# Substitutions in a minibinder against a Roadblock/LAMTOR2 domain protein

The target was a Roadblock/LAMTOR2 domain-containing protein. Its binding site comprised a helical face, an adjoining loop and the N-terminal tail.

Target sequence: MLSIPTRKRTAPTQLLQLAKAEAHNILMNTRGVDFVMICSSDGFELGTVSHKNHHNTTKLAAVSSSILAMVTAFLKEIQLTGCNNITLDADNGKAILTAIPAVHYPMVMVTLSNKEVLLGQLLYSLKKASQTIAEADGE

Starting sequence of the 72-residue minibinder: SLTPEERRKLLREIEEALDELVRIQEEYKRAYDEYERNPTEETARRVIRLDRERAAAYKKHVRLLMRLATGQ

Modelled complex:
């Protein structure tokens, strides 16, 4: 019997709807955020919400997953386990990669913001959204 | 530690690895769609092969990023 990979490229409809709703809440309720994407832990786009989509979401999902994996491996080398988030502070804005440690359907939330975002508030909102999504998968 | 020339070459390799990963991912998506429309042993084996090829490309991309980050 052939084993077709299914879990890393999709998720149950209700879990995806919840993840997209959390992403939408971040986009609409956090001043300075202009783009939020959910992708599988291995870099497939699962859903995107934005005020204006000007990104190659396929490439962004793959890159974001790869960066999180690389940083996770680096943290292990210095005796730190699990990467909860990576904040990339650029000259013209921020990118935040947030792990969603759902047991059956691990995901990554990719958030793009301007320079003026209240980072502490955003990080708290992303942590809360991640916990909500992960708990929904835990049954 | 990387020389400037070695760093420039590594950056090219990283970009090429990412482009290859994205290309394989697009082939995988098409193969999966074909399998869903016509589930045969042949279409299933193509999905499995492309999944394995994507996994290898993904690991290579991560490995190259780690080389850049560590200067090794």
């Amino acid at each position: 019997m052939l084993s077709i990979p299914t879990r890393k490229r999709t998720a149950p409809t209700q879990l995806l709807q919840l993840a997209k709703a959390e992403a939408h809440n971040i986009l609409m309720n956090t001043r300075g955020v202009d783009f939020v994407m959910i992708c599988s832990s291995d870099g497939f786009e699962l859903g995107t919400v934005s005020h204006k989509n000007h990104h190659n979401t396929t490439k962004l999902a793959a890159v974001s997953s790869s960066i999180l994996a690389m940083v996770t491996a680096f943290l292990k080398e210095i005796q730190l386990t699990g990467c909860n988030n990576i904040t990339l502070d650029a000259d013209n804005g921020k990118a935040i990669l947030t792990a969603i440690p759902a047991v059956h359907y691990p995901m990554v939330m990719v958030t793009l913001s301007n320079k003026e975002v209240l980072l502490g508030q955003l990080l708290y909102s992303l942590k809360k959204a991640s916990q909500t999504i992960a708990e929904a998968d835990g049954e | 530690s990387l020389t400037p020339e070695e760093r420039r070459k590594l950056l090219r390799e990283i970009e090429e690895a990412l482009d290859e990963l994205v290309r394989i991912q697009e082939e995988y998506k098409r193969a999966y769609d074909e399998y869903e429309r016509n589930p045969t042993e042949e279409t299933a084996r193509r999905v499995i092969r492309l999944d394995r090829e994507r996994a290898a490309a993904y690991k290579k991309h991560v490995r190259l990023l780690m080389r850049l980050a560590t200067g090794q």

All structures and effects on binding described here came from computation rather than measurement.

The binder's first helix initially ran past target V63, K59 and F44 toward the tail. Its second helix returned from the tail along target S65, S66, M70 and F74. Each design altered the parent sequence, meaning the best binder up to that point, and substitutions always name binder residues.

## M66F

Binder M66, in the second helix, lay against target M70, A73 and F74. In the model, M66F rendered the binder stickier toward the target, and it was carried forward. The phenylalanine met the same residues, so its rigid ring probably fitted this hydrophobic patch better than the flexible methionine had.

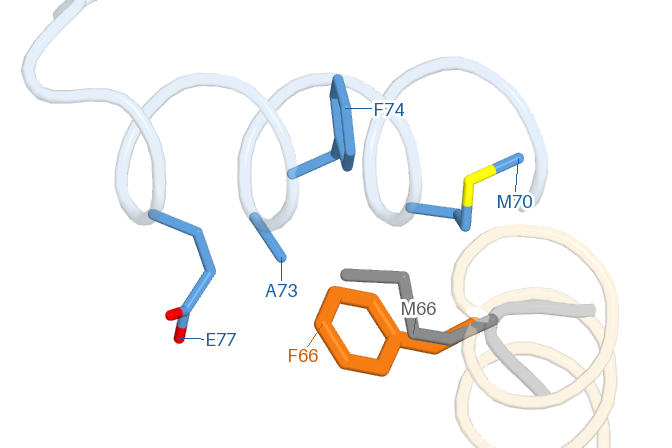
M66F is shown with the old side chain in gray, the new one in orange, and target M70, A73, F74 and E77 in blue. These views use one predicted model apiece and draw its polar contacts as dashes; the text counts only contacts that most of the models share.

## Y58F

Binder Y58, in the second helix, touched target D42, S65 and S66 and hydrogen-bonded to the side chain and backbone of S65. Introducing Y58F decreased predicted affinity, and the parent sequence stood. The ring kept its neighbours and reached target A69, which pointed to the lost hydrogen bonding as the likely cost.

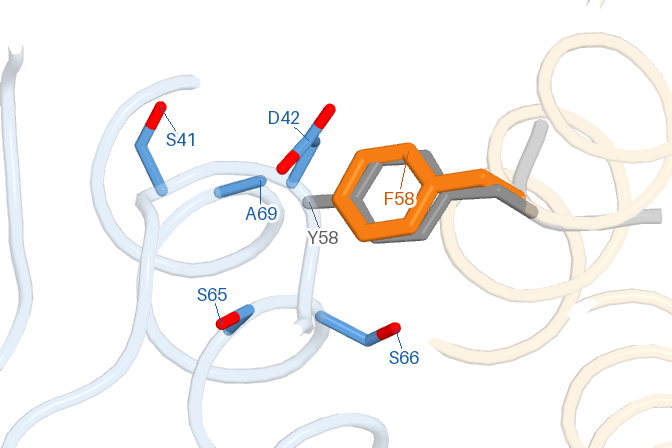
Y58F is shown beside target D42, S65, S66 and A69.

## V47Y+V62A+L65I

In the binder's second helix, V47 grazed target I4, V62 contacted target S66, A69 and M70, and L65 contacted target S66, I67 and M70. Carrying V47Y+V62A+L65I, the binder formed a far weaker predicted interaction than the parent sequence, and the design was dropped. No reliable bound arrangement emerged, so contacts could not explain the result or single out a substitution.

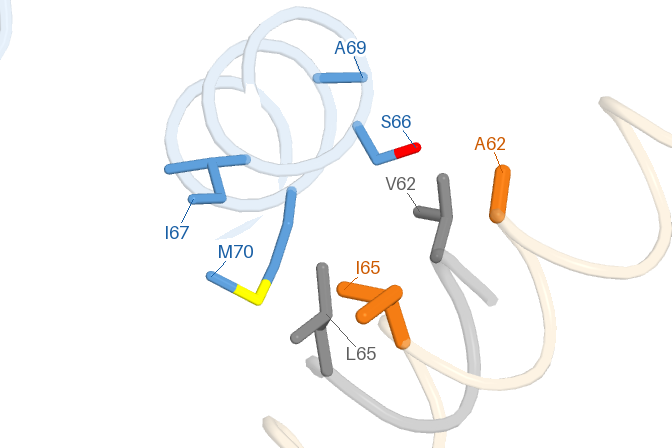
L65I and V62A are shown with target S66, I67, A69 and M70.

## A69F

Binder A69, near the end of the second helix, touched target M70. Relative to the parent sequence, A69F gave a better predicted binder and was retained. The ring reached target F74 as well as M70, plausibly covering hydrophobic surface that alanine had left exposed.

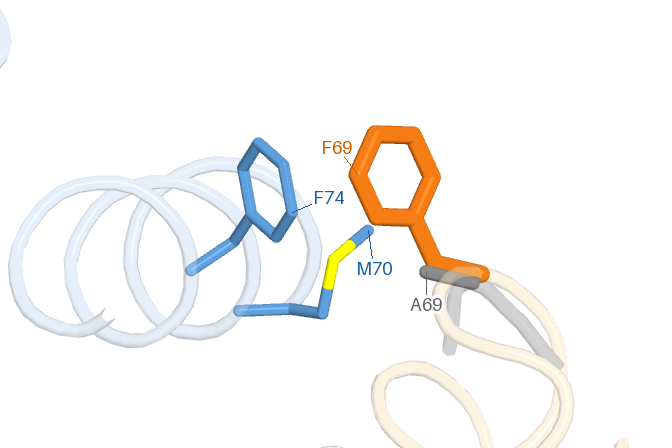
A69F is shown beside target M70 and F74.

## R45T

Binder R45, early in the second helix, rested on target L2. R45T left the modelled binder about as sticky as before and was not kept. Threonine scarcely reached target L2, suggesting that this contact contributed little.

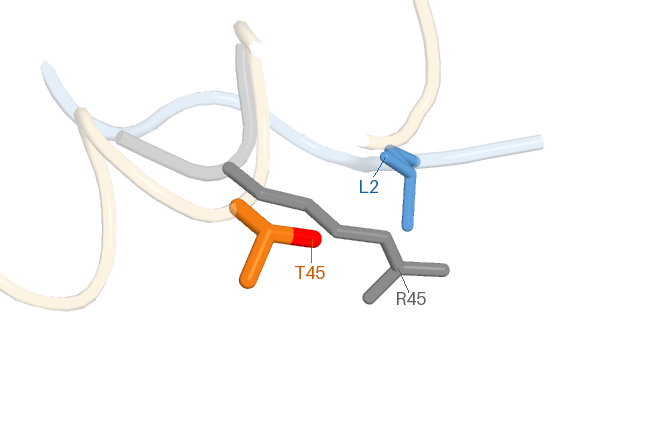
R45T is shown beside target L2.

## R45K

The same binder arginine, next to target L2, was changed to lysine. Introducing R45K left computed affinity essentially unchanged, and the parent sequence stood. Lysine preserved both the positive charge and the contact.

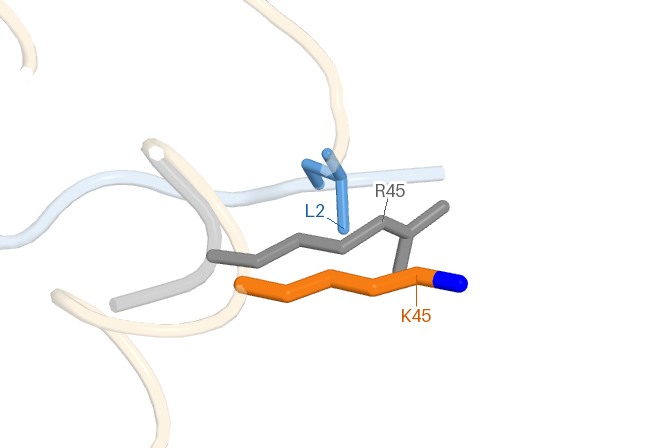
R45K is shown beside target L2.

## D19M+K29S+Y32N

In the binder's first helix, D19 formed a salt bridge with target K59, K29 hydrogen-bonded to target T58, and Y32 lay against target I4 and T6. With D19M+K29S+Y32N, the predicted interaction roughly matched that of the parent sequence, which was kept. Methionine rested against target K59, while serine and asparagine only brushed the target. The original contacts may have been dispensable, or opposing effects may have cancelled.

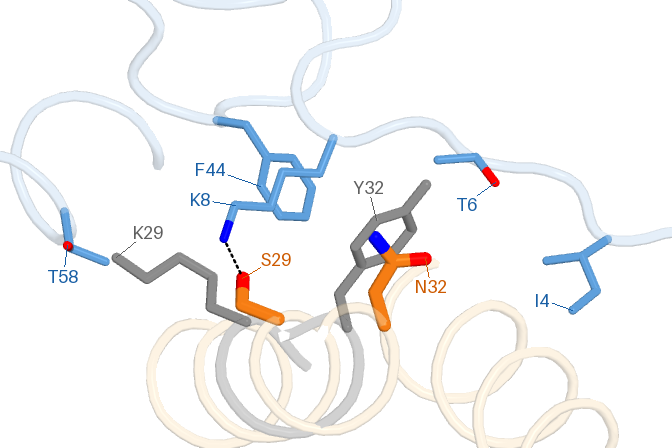
K29S and Y32N are shown with target I4, T6, F44 and T58.

## V22W

Binder V22, in the first helix, sat against target K59. V22W made a far poorer predicted binder than the parent sequence and was discarded. Tryptophan touched target T58 and K59, but binder L18 lost contact with target K59 and binder E26 lost its hydrogen bond to target T58. The bulky ring may have displaced its neighbours.

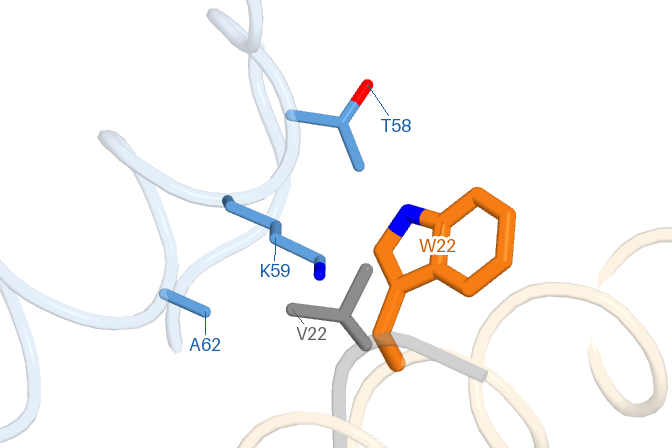
V22W is shown with target T58, K59 and A62.

## Y28D

Binder Y28, in the first helix, contacted target R9 and F44 and hydrogen-bonded to the backbone of target P5. Y28D rendered the modelled binder less sticky and was not retained. Aspartate formed a salt bridge with target R9, which apparently did not make up for the tyrosine's packing and hydrogen bond.

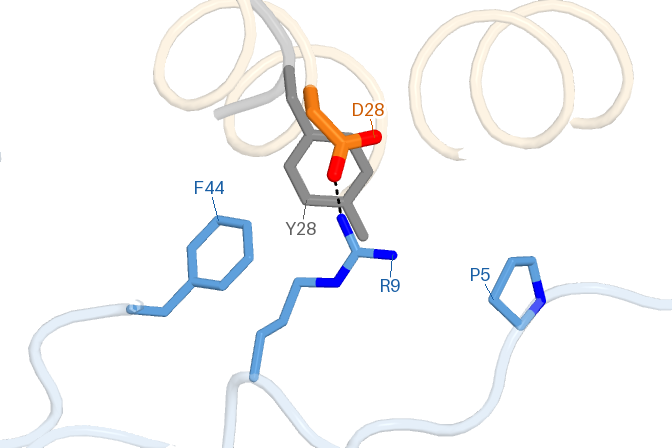
Y28D is shown with target P5, R9 and F44.

## Y58N

Binder Y58 still lay along target S65 and S66, hydrogen-bonding to S65. Introducing Y58N lowered predicted affinity, so tyrosine stayed. Asparagine only grazed target S66 and, although polar, was probably too short to bond with S65.

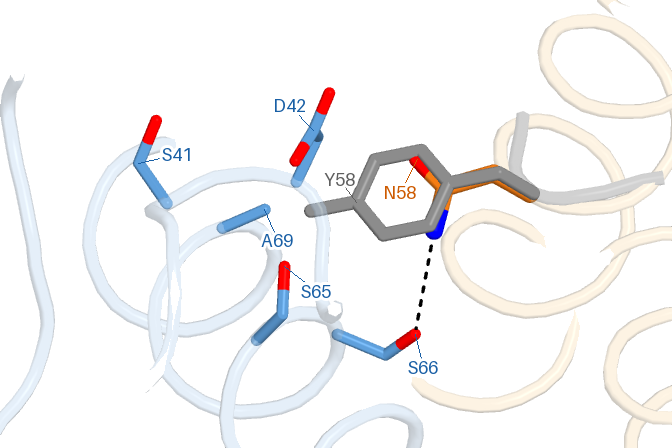
Y58N is shown beside target D42, S65 and S66.

## F66E

Binder F66 covered target M70, A73 and F74. Carrying F66E, the binder formed a much weaker computed interaction than the parent sequence, and the design was rejected. Glutamate kept only the contact with target M70. A charged group was likely costly to bury on this nonpolar patch, and nearby target E77 may have repelled it.

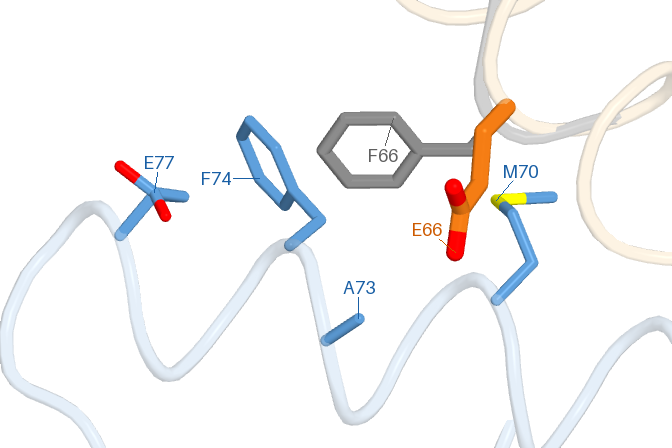
F66E is shown with target M70, A73, F74 and E77.

## H61N

Binder H61, in the second helix, pressed against target V63 and S66 and hydrogen-bonded to S66. Relative to the parent sequence, H61N gave a far poorer predicted binder and was dropped. Asparagine kept the hydrogen bond but lost the packing, suggesting that the fit of the histidine ring mattered.

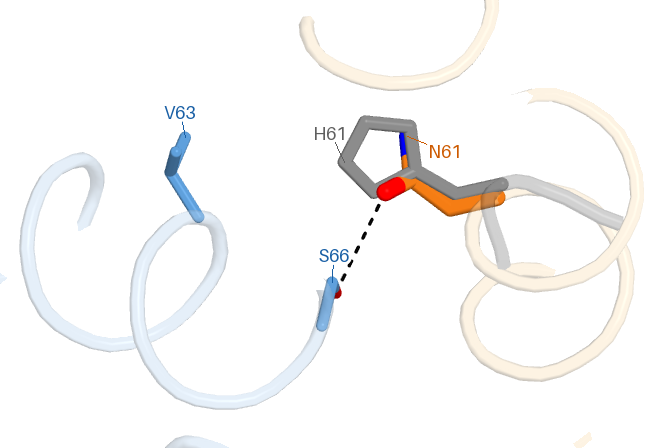
H61N is shown beside target V63 and S66.

## Y28F+V62H

Binder Y28 engaged target R9, F44 and the P5 backbone, while binder V62 sat among target S66, A69 and M70. In the model, Y28F+V62H rendered the binder far less sticky, and neither substitution was kept. Phenylalanine retained only target F44, while histidine hydrogen-bonded to target S66 but lost target A69. Either the missing hydroxyl or a larger, polar residue in valine's place could have been responsible.

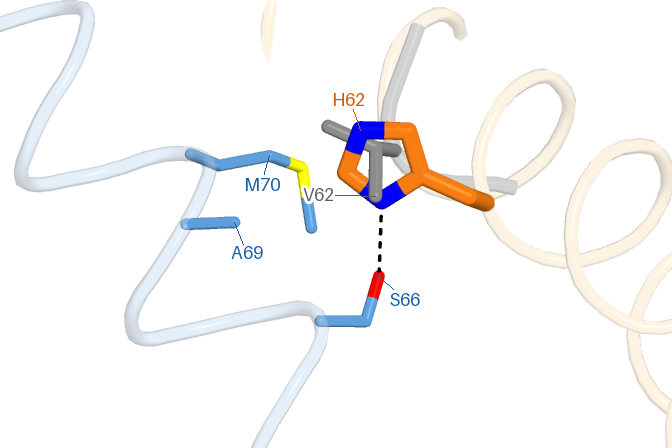
V62H is shown with target S66, A69 and M70.

## L65F

Binder L65 nestled against target S66, I67 and M70. Introducing L65F sharply decreased predicted affinity, so leucine stayed. The ring lost target S66, while binder V62 lost target M70 and binder F66 lost target F74. The extra bulk probably disturbed packing along the helix.

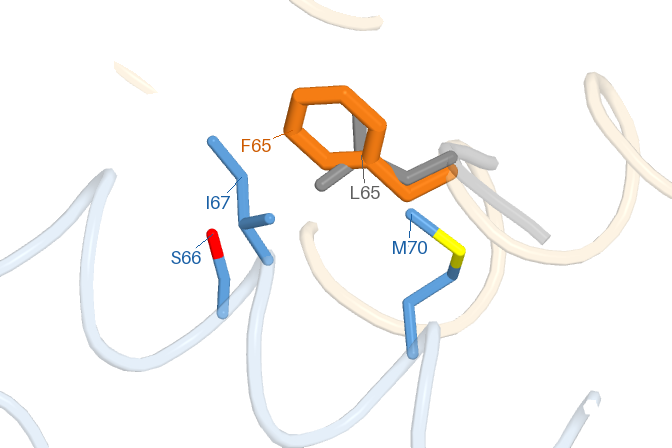
L65F is shown with target S66, I67 and M70.

## Q25M+Y58H

Binder Q25, in the first helix, touched target F44 and T58 and hydrogen-bonded to the backbone of target G43. Binder Y58 engaged target S65 and S66. Carrying Q25M+Y58H, the binder formed a stronger predicted interaction and became the parent sequence. Methionine lay against target G43, F44 and A62, and histidine kept a hydrogen bond to target S65. Nonpolar packing around target F44 may have helped, but neither substitution was tested alone.

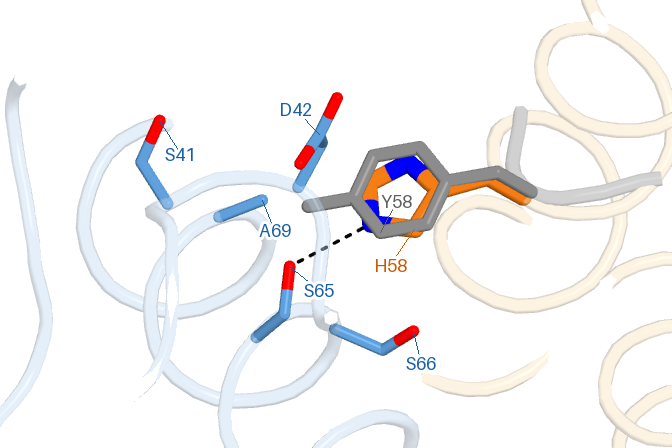
Y58H is shown beside target D42, S65 and S66.

## K29E+K59E+F66Y

Binder K29 lay against target R9 and F44, binder K59 had no stable target contact, and binder F66 covered target M70, A73 and F74. Relative to the parent sequence, K29E+K59E+F66Y made a better predicted binder and was carried forward. Binder E29 added a salt bridge and a backbone hydrogen bond to target R7, binder E59 still lacked a steady partner, and binder Y66 kept the ring's contacts. Binder Y28 and Y32 also gained hydrogen bonds to the backbone of the target's tail. Negative charge plausibly suited that basic tail, although individual effects were not separated.

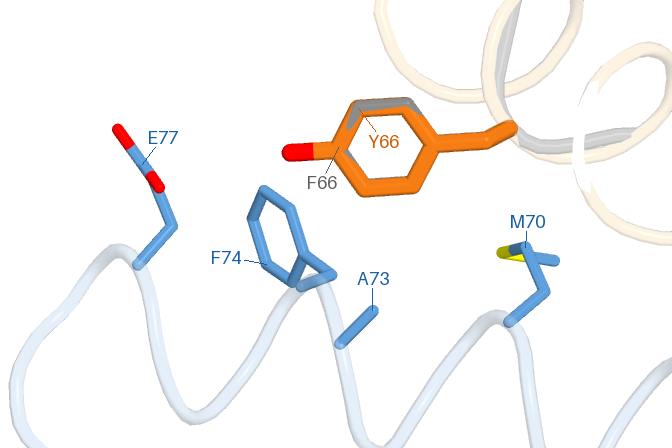
F66Y is shown with target M70, A73, F74 and E77.

## V22A+R54K+V62L

Binder V22 touched target K59, binder R54 contacted target D42, F44 and the like-charged K8, and binder V62 met target S66, A69 and M70. V22A+R54K+V62L rendered the modelled binder much less sticky and was discarded. Lysine gained a salt bridge with target D42, but alanine lost target K59 and leucine lost target S66. Poorer fit at either valine position, or the accompanying loss of hydrogen bonds to the tail, may have outweighed the gain.

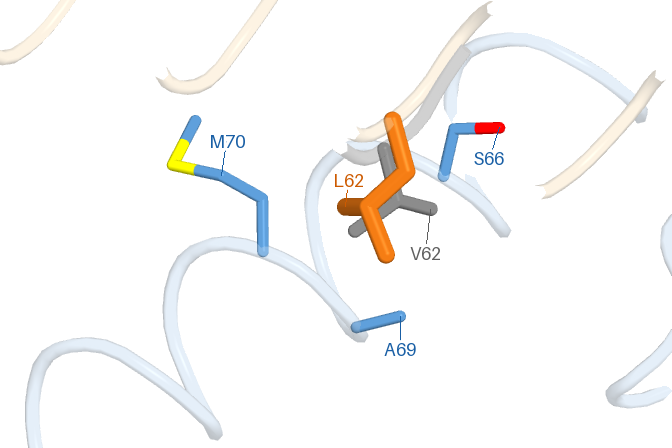
V62L is shown with target S66, A69 and M70.

## I48E

Binder I48, in the second helix, leaned on target I4. Introducing I48E left predicted affinity about the same, and the parent sequence stood. Glutamate only skimmed target S3, suggesting that the isoleucine contact was peripheral.

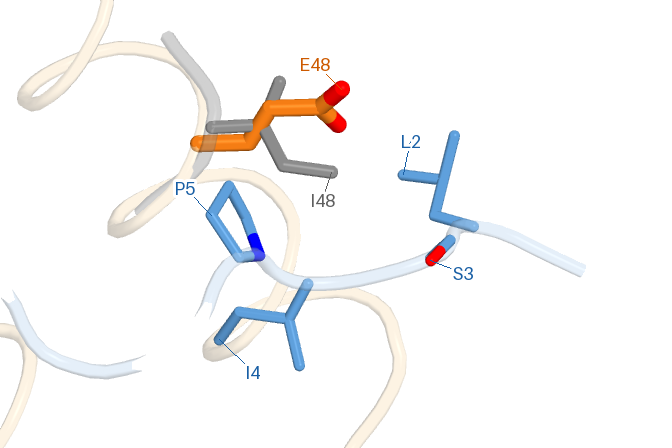
I48E is shown with target L2, S3, I4 and P5.

## The final design and the target's preferences

The best design carried Q25M+K29E+Y58H+K59E+M66Y+A69F. It was predicted to bind far better than the starting sequence, with a confidently modelled interface.

Final sequence: SLTPEERRKLLREIEEALDELVRIMEEYERAYDEYERNPTEETARRVIRLDRERAAAHEKHVRLLYRLFTGQ

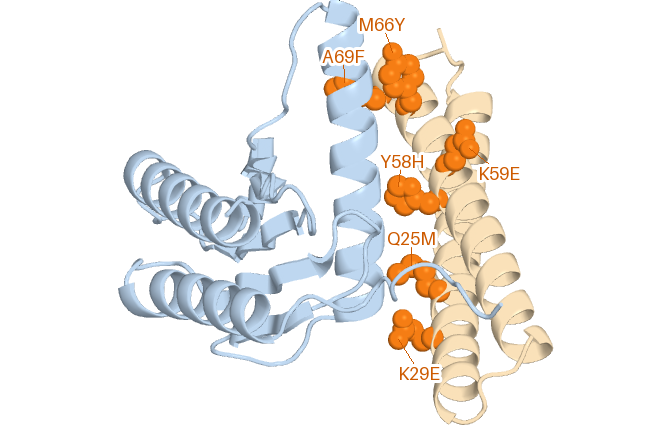
The final complex is shown with the target in pale blue, the binder in pale orange, and side chains that differ from the start as orange spheres.

The predictions favored aromatic residues at binder positions 66 and 69, over the hydrophobic patch around target M70 and F74. Beside these, they favored keeping binder H61 and L65 against the helix around target S66, and probably binder V62, although it was changed only in combinations. Position 58 fared best with a ring able to hydrogen-bond to target S65.

On the binder's first helix, the predictions favored compact V22 against target K59 and aromatic Y28 against target F44. Nonpolar binder M25 near target F44 and acidic binder E29 near target R7 were supported only as parts of combined substitutions. Binder positions 45 and 48 tolerated the changes tried.

The predictions argued against large rings at binder positions 22 and 65, negative charge at 66, and short polar replacements for the rings at 28, 58 and 61.